The target is a DUF7793 domain-containing protein from Flavobacteriaceae. Its binding site is a mostly helical surface bordered by loops.

Target sequence: MTINRGNMIEIGFSKFWTDNGVLYCQFRNENANYKFELDTVKLFIKVIDKLCNGEPMPFLVDSRDFQGVFTREISNLLATSPILVKLRISEAFVLNSIGIKLVITSYKRIYEPITPFCVFSDMEAAKKYCIETKNKFYGSD

Starting minibinder sequence: SLPPATKEDVHIFRKFALDALDGLKNDPDPARRFHASAEEFAEAFEEAAADVREYIATHPPEETEEAKEVLRQLQQLLRALQ

Computed backbone of the complex, before any changes:
């Protein structure tokens, strides 16, 4: 695991960090041969675990520069990981493709229907959603 | 809101729809195949179908043949889930 800039960790072209109690995941690949290997995704999970350090957070997932889709095996791993299930309060996906929206929406419906999520084209709207769901989660009923 | 659908989005929709239709032929229990309720799949397919209709409406007819086929495939999926 490589640490380049204090609380930011890079794996390949993908970046992970926390800011103001929000976990940011920027998924990025270099070319259209768009399959992450299983071992790489397991490393993503370890990095997220380290960054959250036991504090459940909203996840802001920026996929605007990601080409392709996750395999069914990888999607199931991300959905069912006991580590991620404990940490993931909500998800905000930042996208620029309606096709990728179909894939992500279907993945969430199939594999992980409980965590609230929304899709955005605007980063600031996604951040606002993360802060709102964080406050709701940690606030009183 | 997201930008309008592009030709690449139509390709993604086509690939997704073909995989889903193939799955239904080989395993007609979509809950087992996809681990999701029929209503949740119908919502995703209806949203995709609306995006494809907008693509067809906003592009020259010579650029819409694939999109029209994708729309028929999404409608077939919706019927199969009812």
């Amino acid at each position: 695991m490589t640490i380049n800039r204090g609380n930011m960790i890079e794996i390949g072209f993908s970046k992970f960090w926390t800011d103001n109690g929000v976990l940011y995941c920027q998924f990025r690949n270099e070319n259209a041969n768009y399959k992450f290997e299983l071992d790489t995704v397991k490393l993503f999970i370890k990095v997220i675990d380290k960054l959250c350090n036991g504090e459940p957070m909203p996840f802001l997932v920026d996929s605007r520069d990601f080409q392709g889709v996750f395999t069914r095996e990888i999607s199931n791993l991300l959905a069912t990981s006991p580590i991620l299930v404990k940490l993931r309060i909500s998800e905000a996906f930042v996208l620029n493709s309606i096709g990728i929206k179909l894939v992500i929406t279907s993945y969430k419906r199939i594999y992980e229907p409980i965590t609230p999520f929304c899709v955005f084209s605007d980063m600031e709207a996604a951040k606002k959603y993360c802060i709102e769901t964080k406050n709701k989660f940690y606030g009183s009923d | 809101s997201l930008p309008p659908a592009t030709k690449e989005d139509v390709h993604i929709f086509r690939k997704f729809a073909l995989d889903a239709l193939d799955g239904l032929k080989n395993d007609p229990d979509p809950a087992r195949r996809f681990h999701a309720s029929a209503e949740e799949f119908a919502e995703a397919f209806e949203e995709a179908a609306a995006d494809v209709r907008e693509y067809i409406a906003t592009h020259p007819p010579e650029e819409t043949e694939e999109a029209k086929e994708v729309l028929r495939q999404l409608q077939q999926l919706l019927r199969a889930l009812q």

The site centres on target residues I98 to Y111, where hydrophobic side chains lie alongside the positively charged K101 and R109. All structures and changes in binding described here are predicted, not measured.

## Step 1: D9L and F34D

How do D9L and F34D affect affinity for the target? Predicted affinity decreases.

In the binder's first helix, D9 hydrogen-bonds to target S97 and the backbone of G99, which leucine's side chain cannot do. F34, in the second helix, only grazes target I110. The variant has no reliable modelled placement, and either mutation could be responsible.

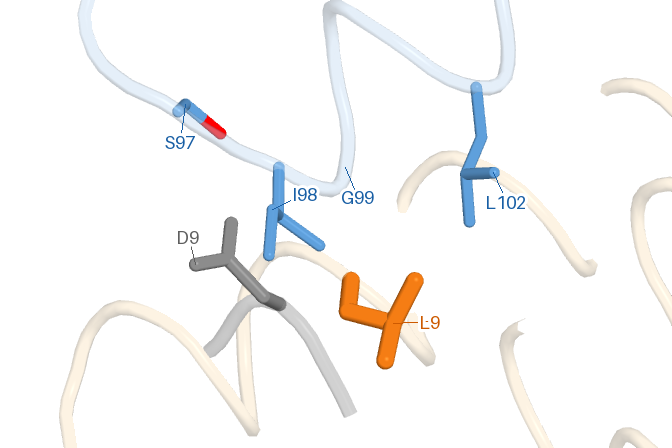
D9L near target S97, G99 and L102, with the old side chain gray, the new one orange and target residues blue. These views use one predicted model apiece and draw its polar contacts as dashes; a bond that most other predictions lack is treated as absent in the text.

## Step 2: F13V and E40Q

Is the F13V, E40Q variant worse at binding than the starting design? Yes, it is predicted to be worse.

First-helix F13 rests against target I98, G99 and L102, and second-helix E40 against R109. Valine may cover less hydrophobic surface, while glutamine removes a negative charge beside arginine. The new contacts are too uncertain to confirm either idea.

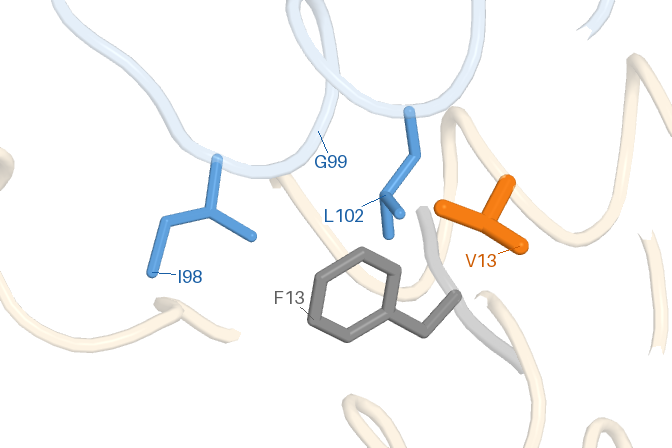
F13V beside target I98, G99 and L102.

## Step 3: F16H and F41M

Do F16H and F41M leave binding better or worse? Worse, by prediction.

First-helix F16 contacts target L102, and second-helix F41 contacts I110. Polar histidine and flexible methionine may suit these hydrophobic partners less well, though no dependable model of the complex emerges.

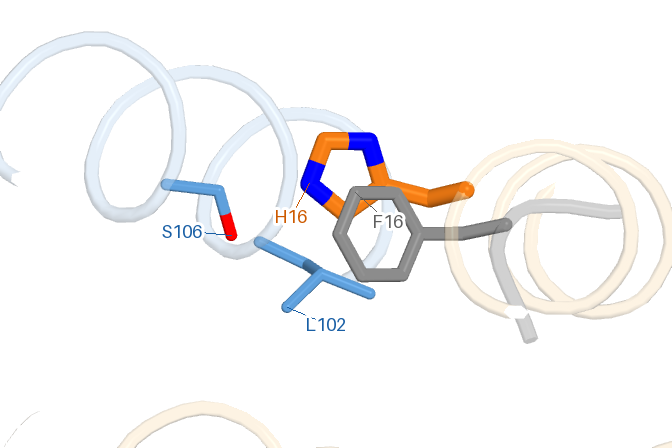
F16H with target L102 and S106.

## Step 4: F16L and D51W

Would F16L with D51W hurt the binder's grip? Yes, it is expected to weaken binding greatly.

Leucine replaces the ring beside target L102, while tryptophan adds bulk where second-helix D51 meets target I98. Lost packing and crowding are both plausible, but where this variant sits is unclear.

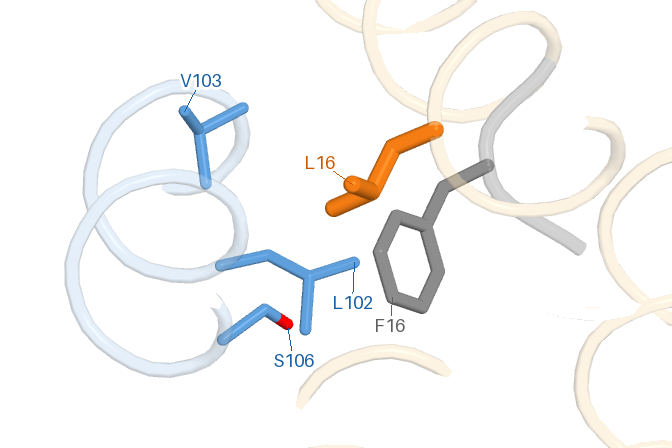
F16L near target L102, V103 and S106.

## Step 5: F41W

Does the binder bind better with F41W? No, computed binding is far worse.

This lone mutation shows that the position facing target I110 is sensitive even to another aromatic residue. The larger ring may not fit, although there is no trustworthy bound structure to check.

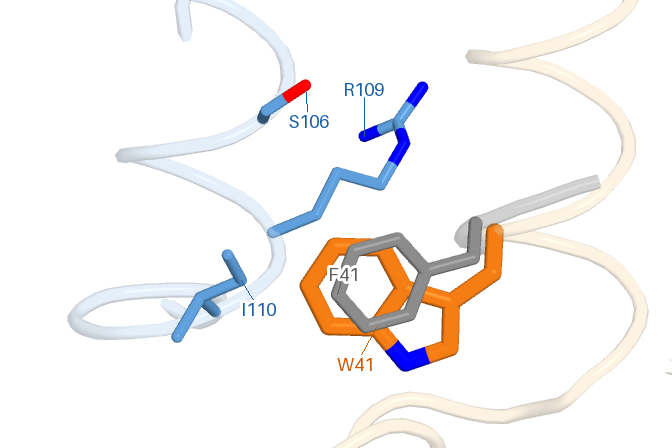
F41W, laid onto the earlier design's pose, with target S106, R109 and I110.

## Step 6: L2Y and H35V

What effect do L2Y and H35V have on affinity? Predicted affinity falls sharply.

L2, in the binder's opening loop, nestles among target L95, I98, K101 and S121. Second-helix H35 only brushes target I110 and Y111. Tyrosine may be too large for leucine's niche, but the new contacts are unresolved and neither mutation is tested alone.

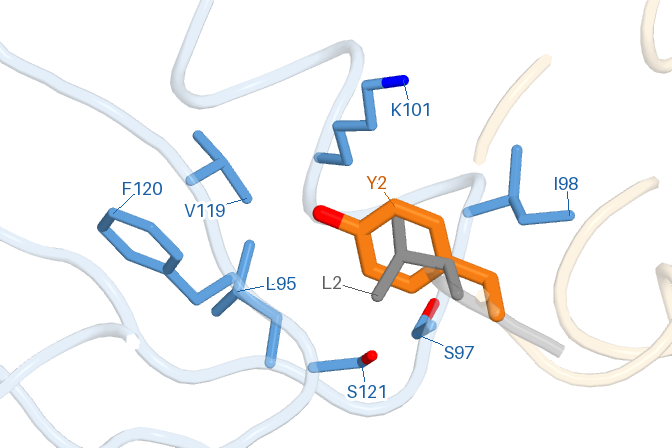
L2Y among target L95, I98, K101 and S121.

## Step 7: A36I and F41L

Is the A36I, F41L variant worse at binding than the starting design? Yes, its modelled binding is worse.

Both original second-helix residues lean on target I110. Enlarging one and shrinking the other may spoil the fit despite keeping it hydrophobic. The variant cannot be placed with confidence.

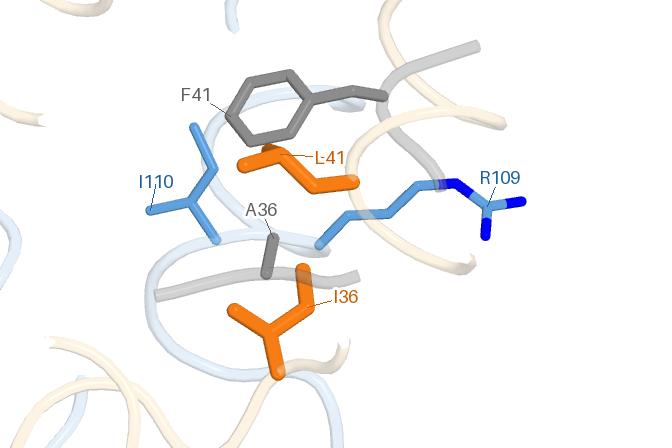
A36I and F41L beside target R109 and I110.

## Step 8: F13I and K15I

Is binding better or worse with F13I and K15I? Neither; predicted binding is about equal.

In the first helix, I13 keeps F13's contact with target L102 but loses I98 and G99. I15 reaches target Y34 and V69, whereas K15 has no steady partner. Binder D22 also gains a salt bridge with target R72. Gains may offset losses, and the starting design is retained.

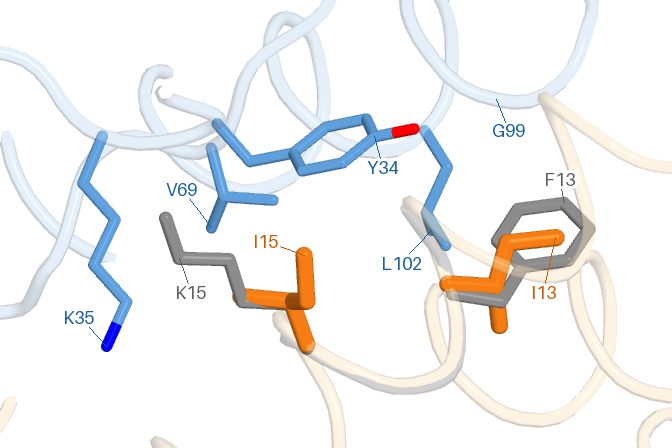
F13I and K15I near target Y34, V69 and L102, with the old binder laid onto the new pose.

## Step 9: E8T and A44I

Would E8T with A44I hurt the binder's grip? No, it is predicted to improve it.

Second-helix A44 scarcely reaches target L102 and S106, while I44 packs against S106, R109 and I110, plausibly filling a gap. First-helix T8 lightly touches target Q67, where E8 has no steady contact. Binder E47 also gains a salt bridge with target R109. Neither mutation can be credited alone, and both are carried forward into the best design so far.

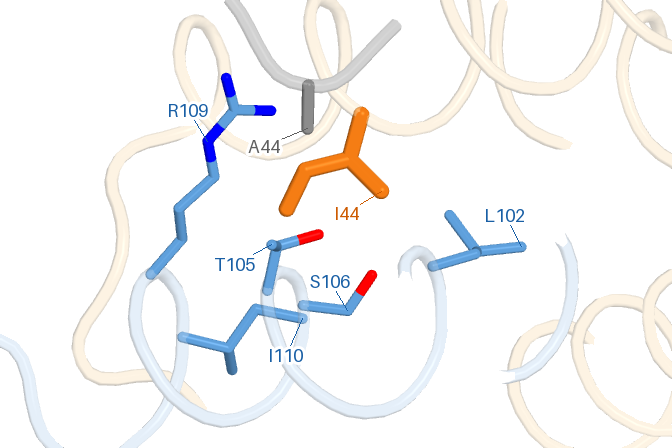
A44I with target L102, S106, R109 and I110.

## Step 10: E47L

Does the best design so far bind better with E47L? No, it is predicted to bind far worse.

Leucine still touches target R109 from the second helix but cannot form glutamate's salt bridge, suggesting that the charge matters. Binder D9, I12 and F13 also lose contacts around target I98 and G99.

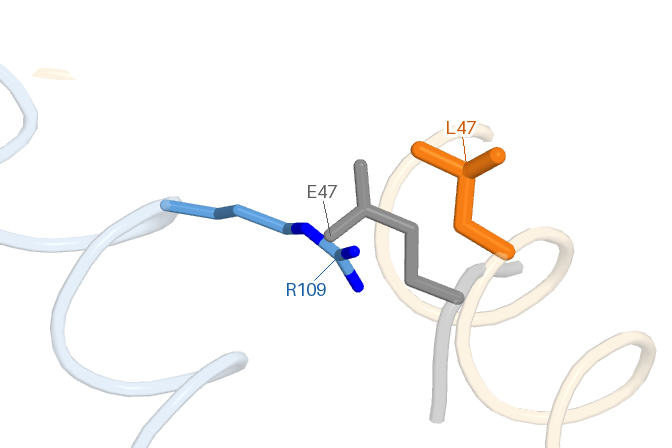
E47L beside target R109, with the old binder laid onto the new pose.

## Step 11: F34L

How does F34L affect affinity? Computed affinity drops steeply.

In the best design so far, F34 lies against target I110, while L34 has no lasting target contact. First-helix contacts with target I98 and G99 are again lost, so the ring may help set the whole binder's position.

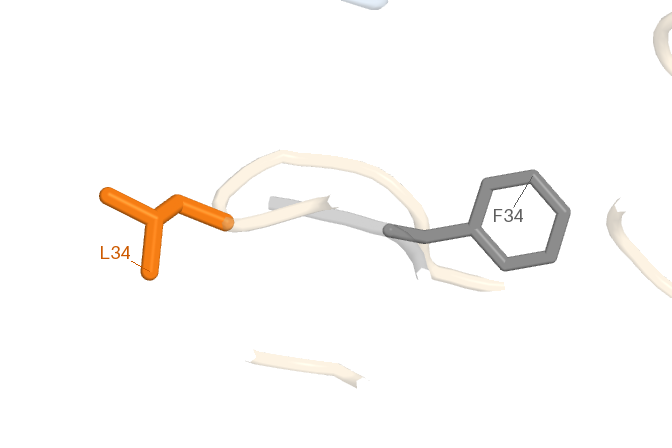
F34L, with the old binder laid onto the new pose and no target residue close enough to draw.

## Step 12: E40A and F41V

Is the E40A, F41V variant worse at binding than the best design so far? Yes, far worse in the prediction.

E40 now only skims target R109, while F41 still presses on I110. Valine may be too short to replace the ring, but the lost charge could also contribute, and the variant's contacts are uncertain.

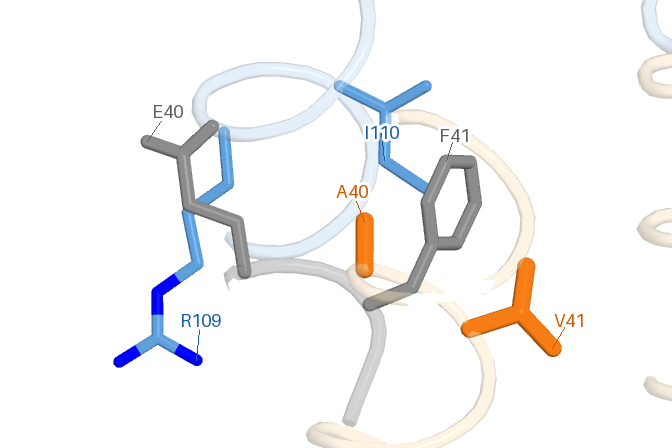
F41V and E40A, laid onto the earlier design's pose, near target R109 and I110.

## Step 13: P3S and D51F

Do P3S and D51F leave binding better or worse? It is expected to be much worse.

P3, in the opening loop, grazes target N96 and I98, and D51 sits against I98. Serine may loosen the loop, and phenylalanine may crowd the interface. No reliable placement is available to separate these possibilities.

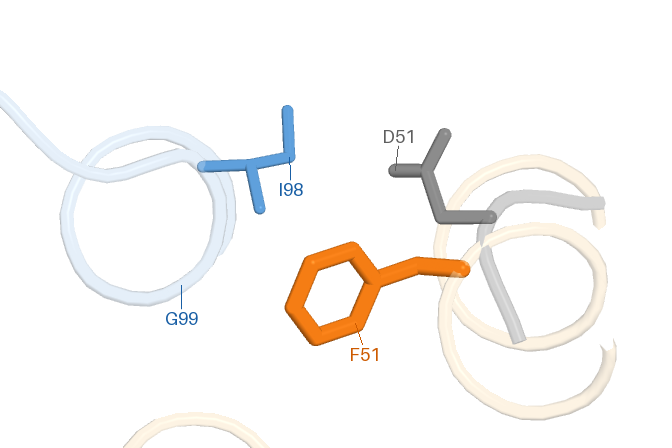
D51F beside target I98 and G99.

## Step 14: P30F

Would P30F hurt the binder's grip? No, predicted binding improves greatly.

P30, early in the second helix, has no steady target contact. F30 packs against target R72, Y107 and I110, where an aromatic ring probably suits the flat arginine and tyrosine groups and the hydrophobic isoleucine. Binder F16 also gains target V103 and Y107, although H35 and A36 lose contacts with I110. P30F is carried forward.

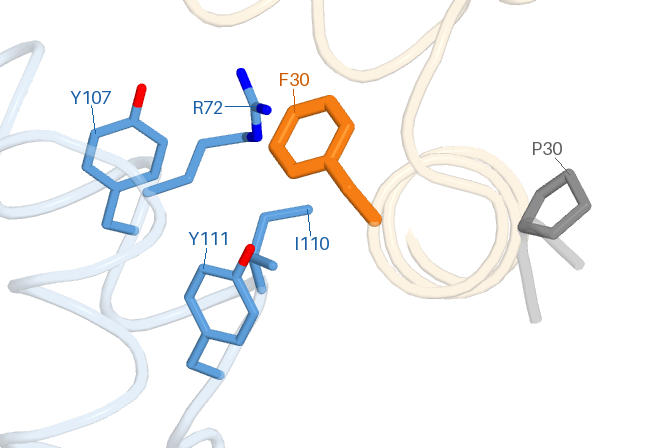
P30F among target R72, Y107, I110 and Y111, with the old binder laid onto the new pose.

## Step 15: A5P and F13M

Does the binder bind better with A5P and F13M? Yes, modelled binding is better.

Loop residue P5 touches target I98 as alanine does, and M13 keeps phenylalanine's partners, I98, G99 and L102. These unchanged contacts do not explain the gain, though binder D9 adds a hydrogen bond to the target's I98 backbone. Proline may steady the loop, or methionine may fit more closely. Both mutations are kept.

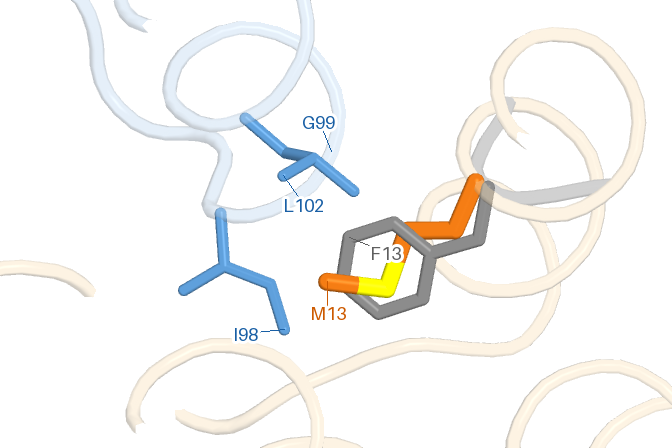
F13M with target I98, G99 and L102.

## Step 16: D22E and I44L

What effect do D22E and I44L have on affinity? There is no discernible predicted effect.

First-helix E22 preserves aspartate's salt bridge to target R72, and L44 touches target T105, as I44 now does. The similar chemistry appears tolerated, even though binder E47 loses a salt bridge with target K101. Neither mutation is kept.

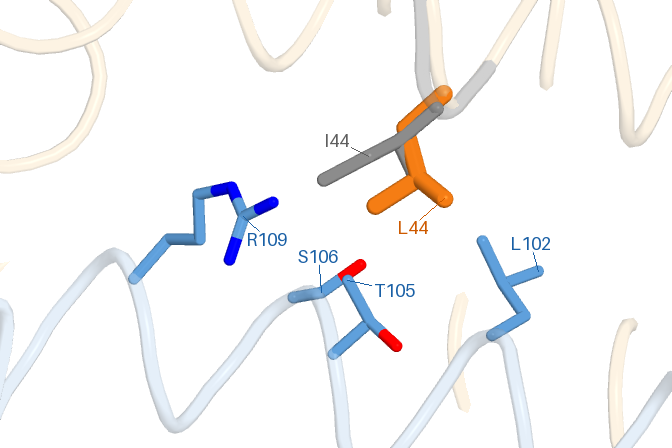
I44L near target L102, T105, S106 and R109.

## Step 17: H11T and A48E

Do H11T and A48E leave binding better or worse than in the best design so far? Worse, as computed.

First-helix H11 hydrogen-bonds to target N33, whereas T11 rests on A32. Second-helix E48 keeps alanine's contact with target L102 but puts a charge against a hydrophobic side chain. Either change could account for the decline.

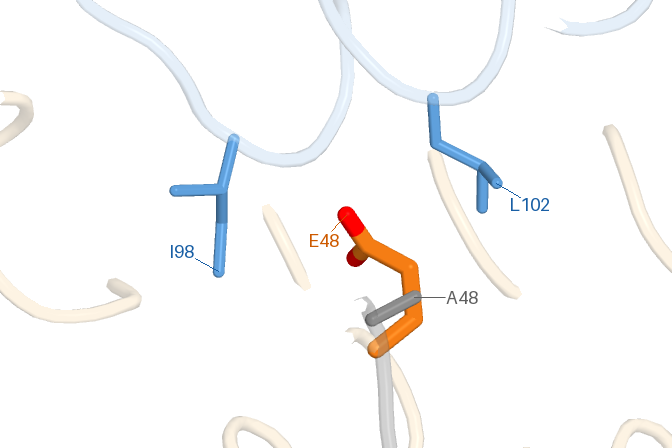
A48E beside target I98 and L102.

## What the predictions favor

The best design overall carries A5P, E8T, F13M, P30F and A44I. It has a confidently modelled interface and is predicted to bind far better than the starting design.

Final sequence: SLPPPTKTDVHIMRKFALDALDGLKNDPDFARRFHASAEEFAEIFEEAAADVREYIATHPPEETEEAKEVLRQLQQLLRALQ

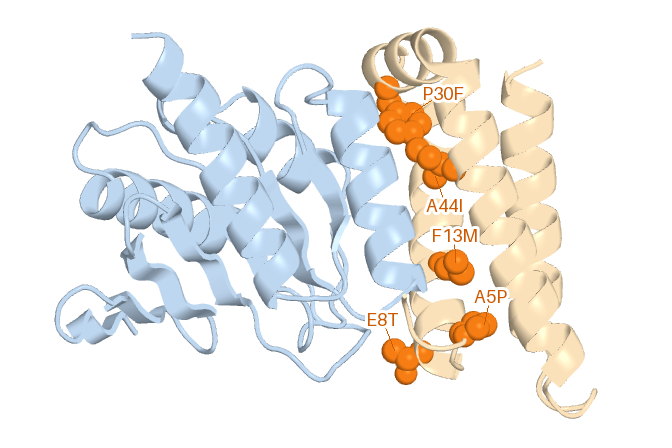
The final complex, with the target pale blue, the binder pale orange and side chains that differ from the start as orange spheres.

The predictions favor phenylalanine at binder positions 30, 34 and 41, around target I110, and glutamate at 47, within reach of target K101 or R109. Single mutations support each choice.

Evidence elsewhere comes from paired mutations and contacts, so it is less certain. It favors hydrophobic binder residues L2, P5, M13, F16 and A48 along the target surface from L95 to Y107, with isoleucine or leucine at 44. Binder D9 supplies hydrogen bonds to target S97 through G99, H11 bonds to target N33, and the acidic D19, D22 and D27 pair with target R72.

The predictions argue against replacing F34 or F41 and against making position 47 hydrophobic. More tentatively, they disfavor aromatic bulk at 2 or 51, losing the hydrogen bonds at 9 or 11, and placing a charge against target L102.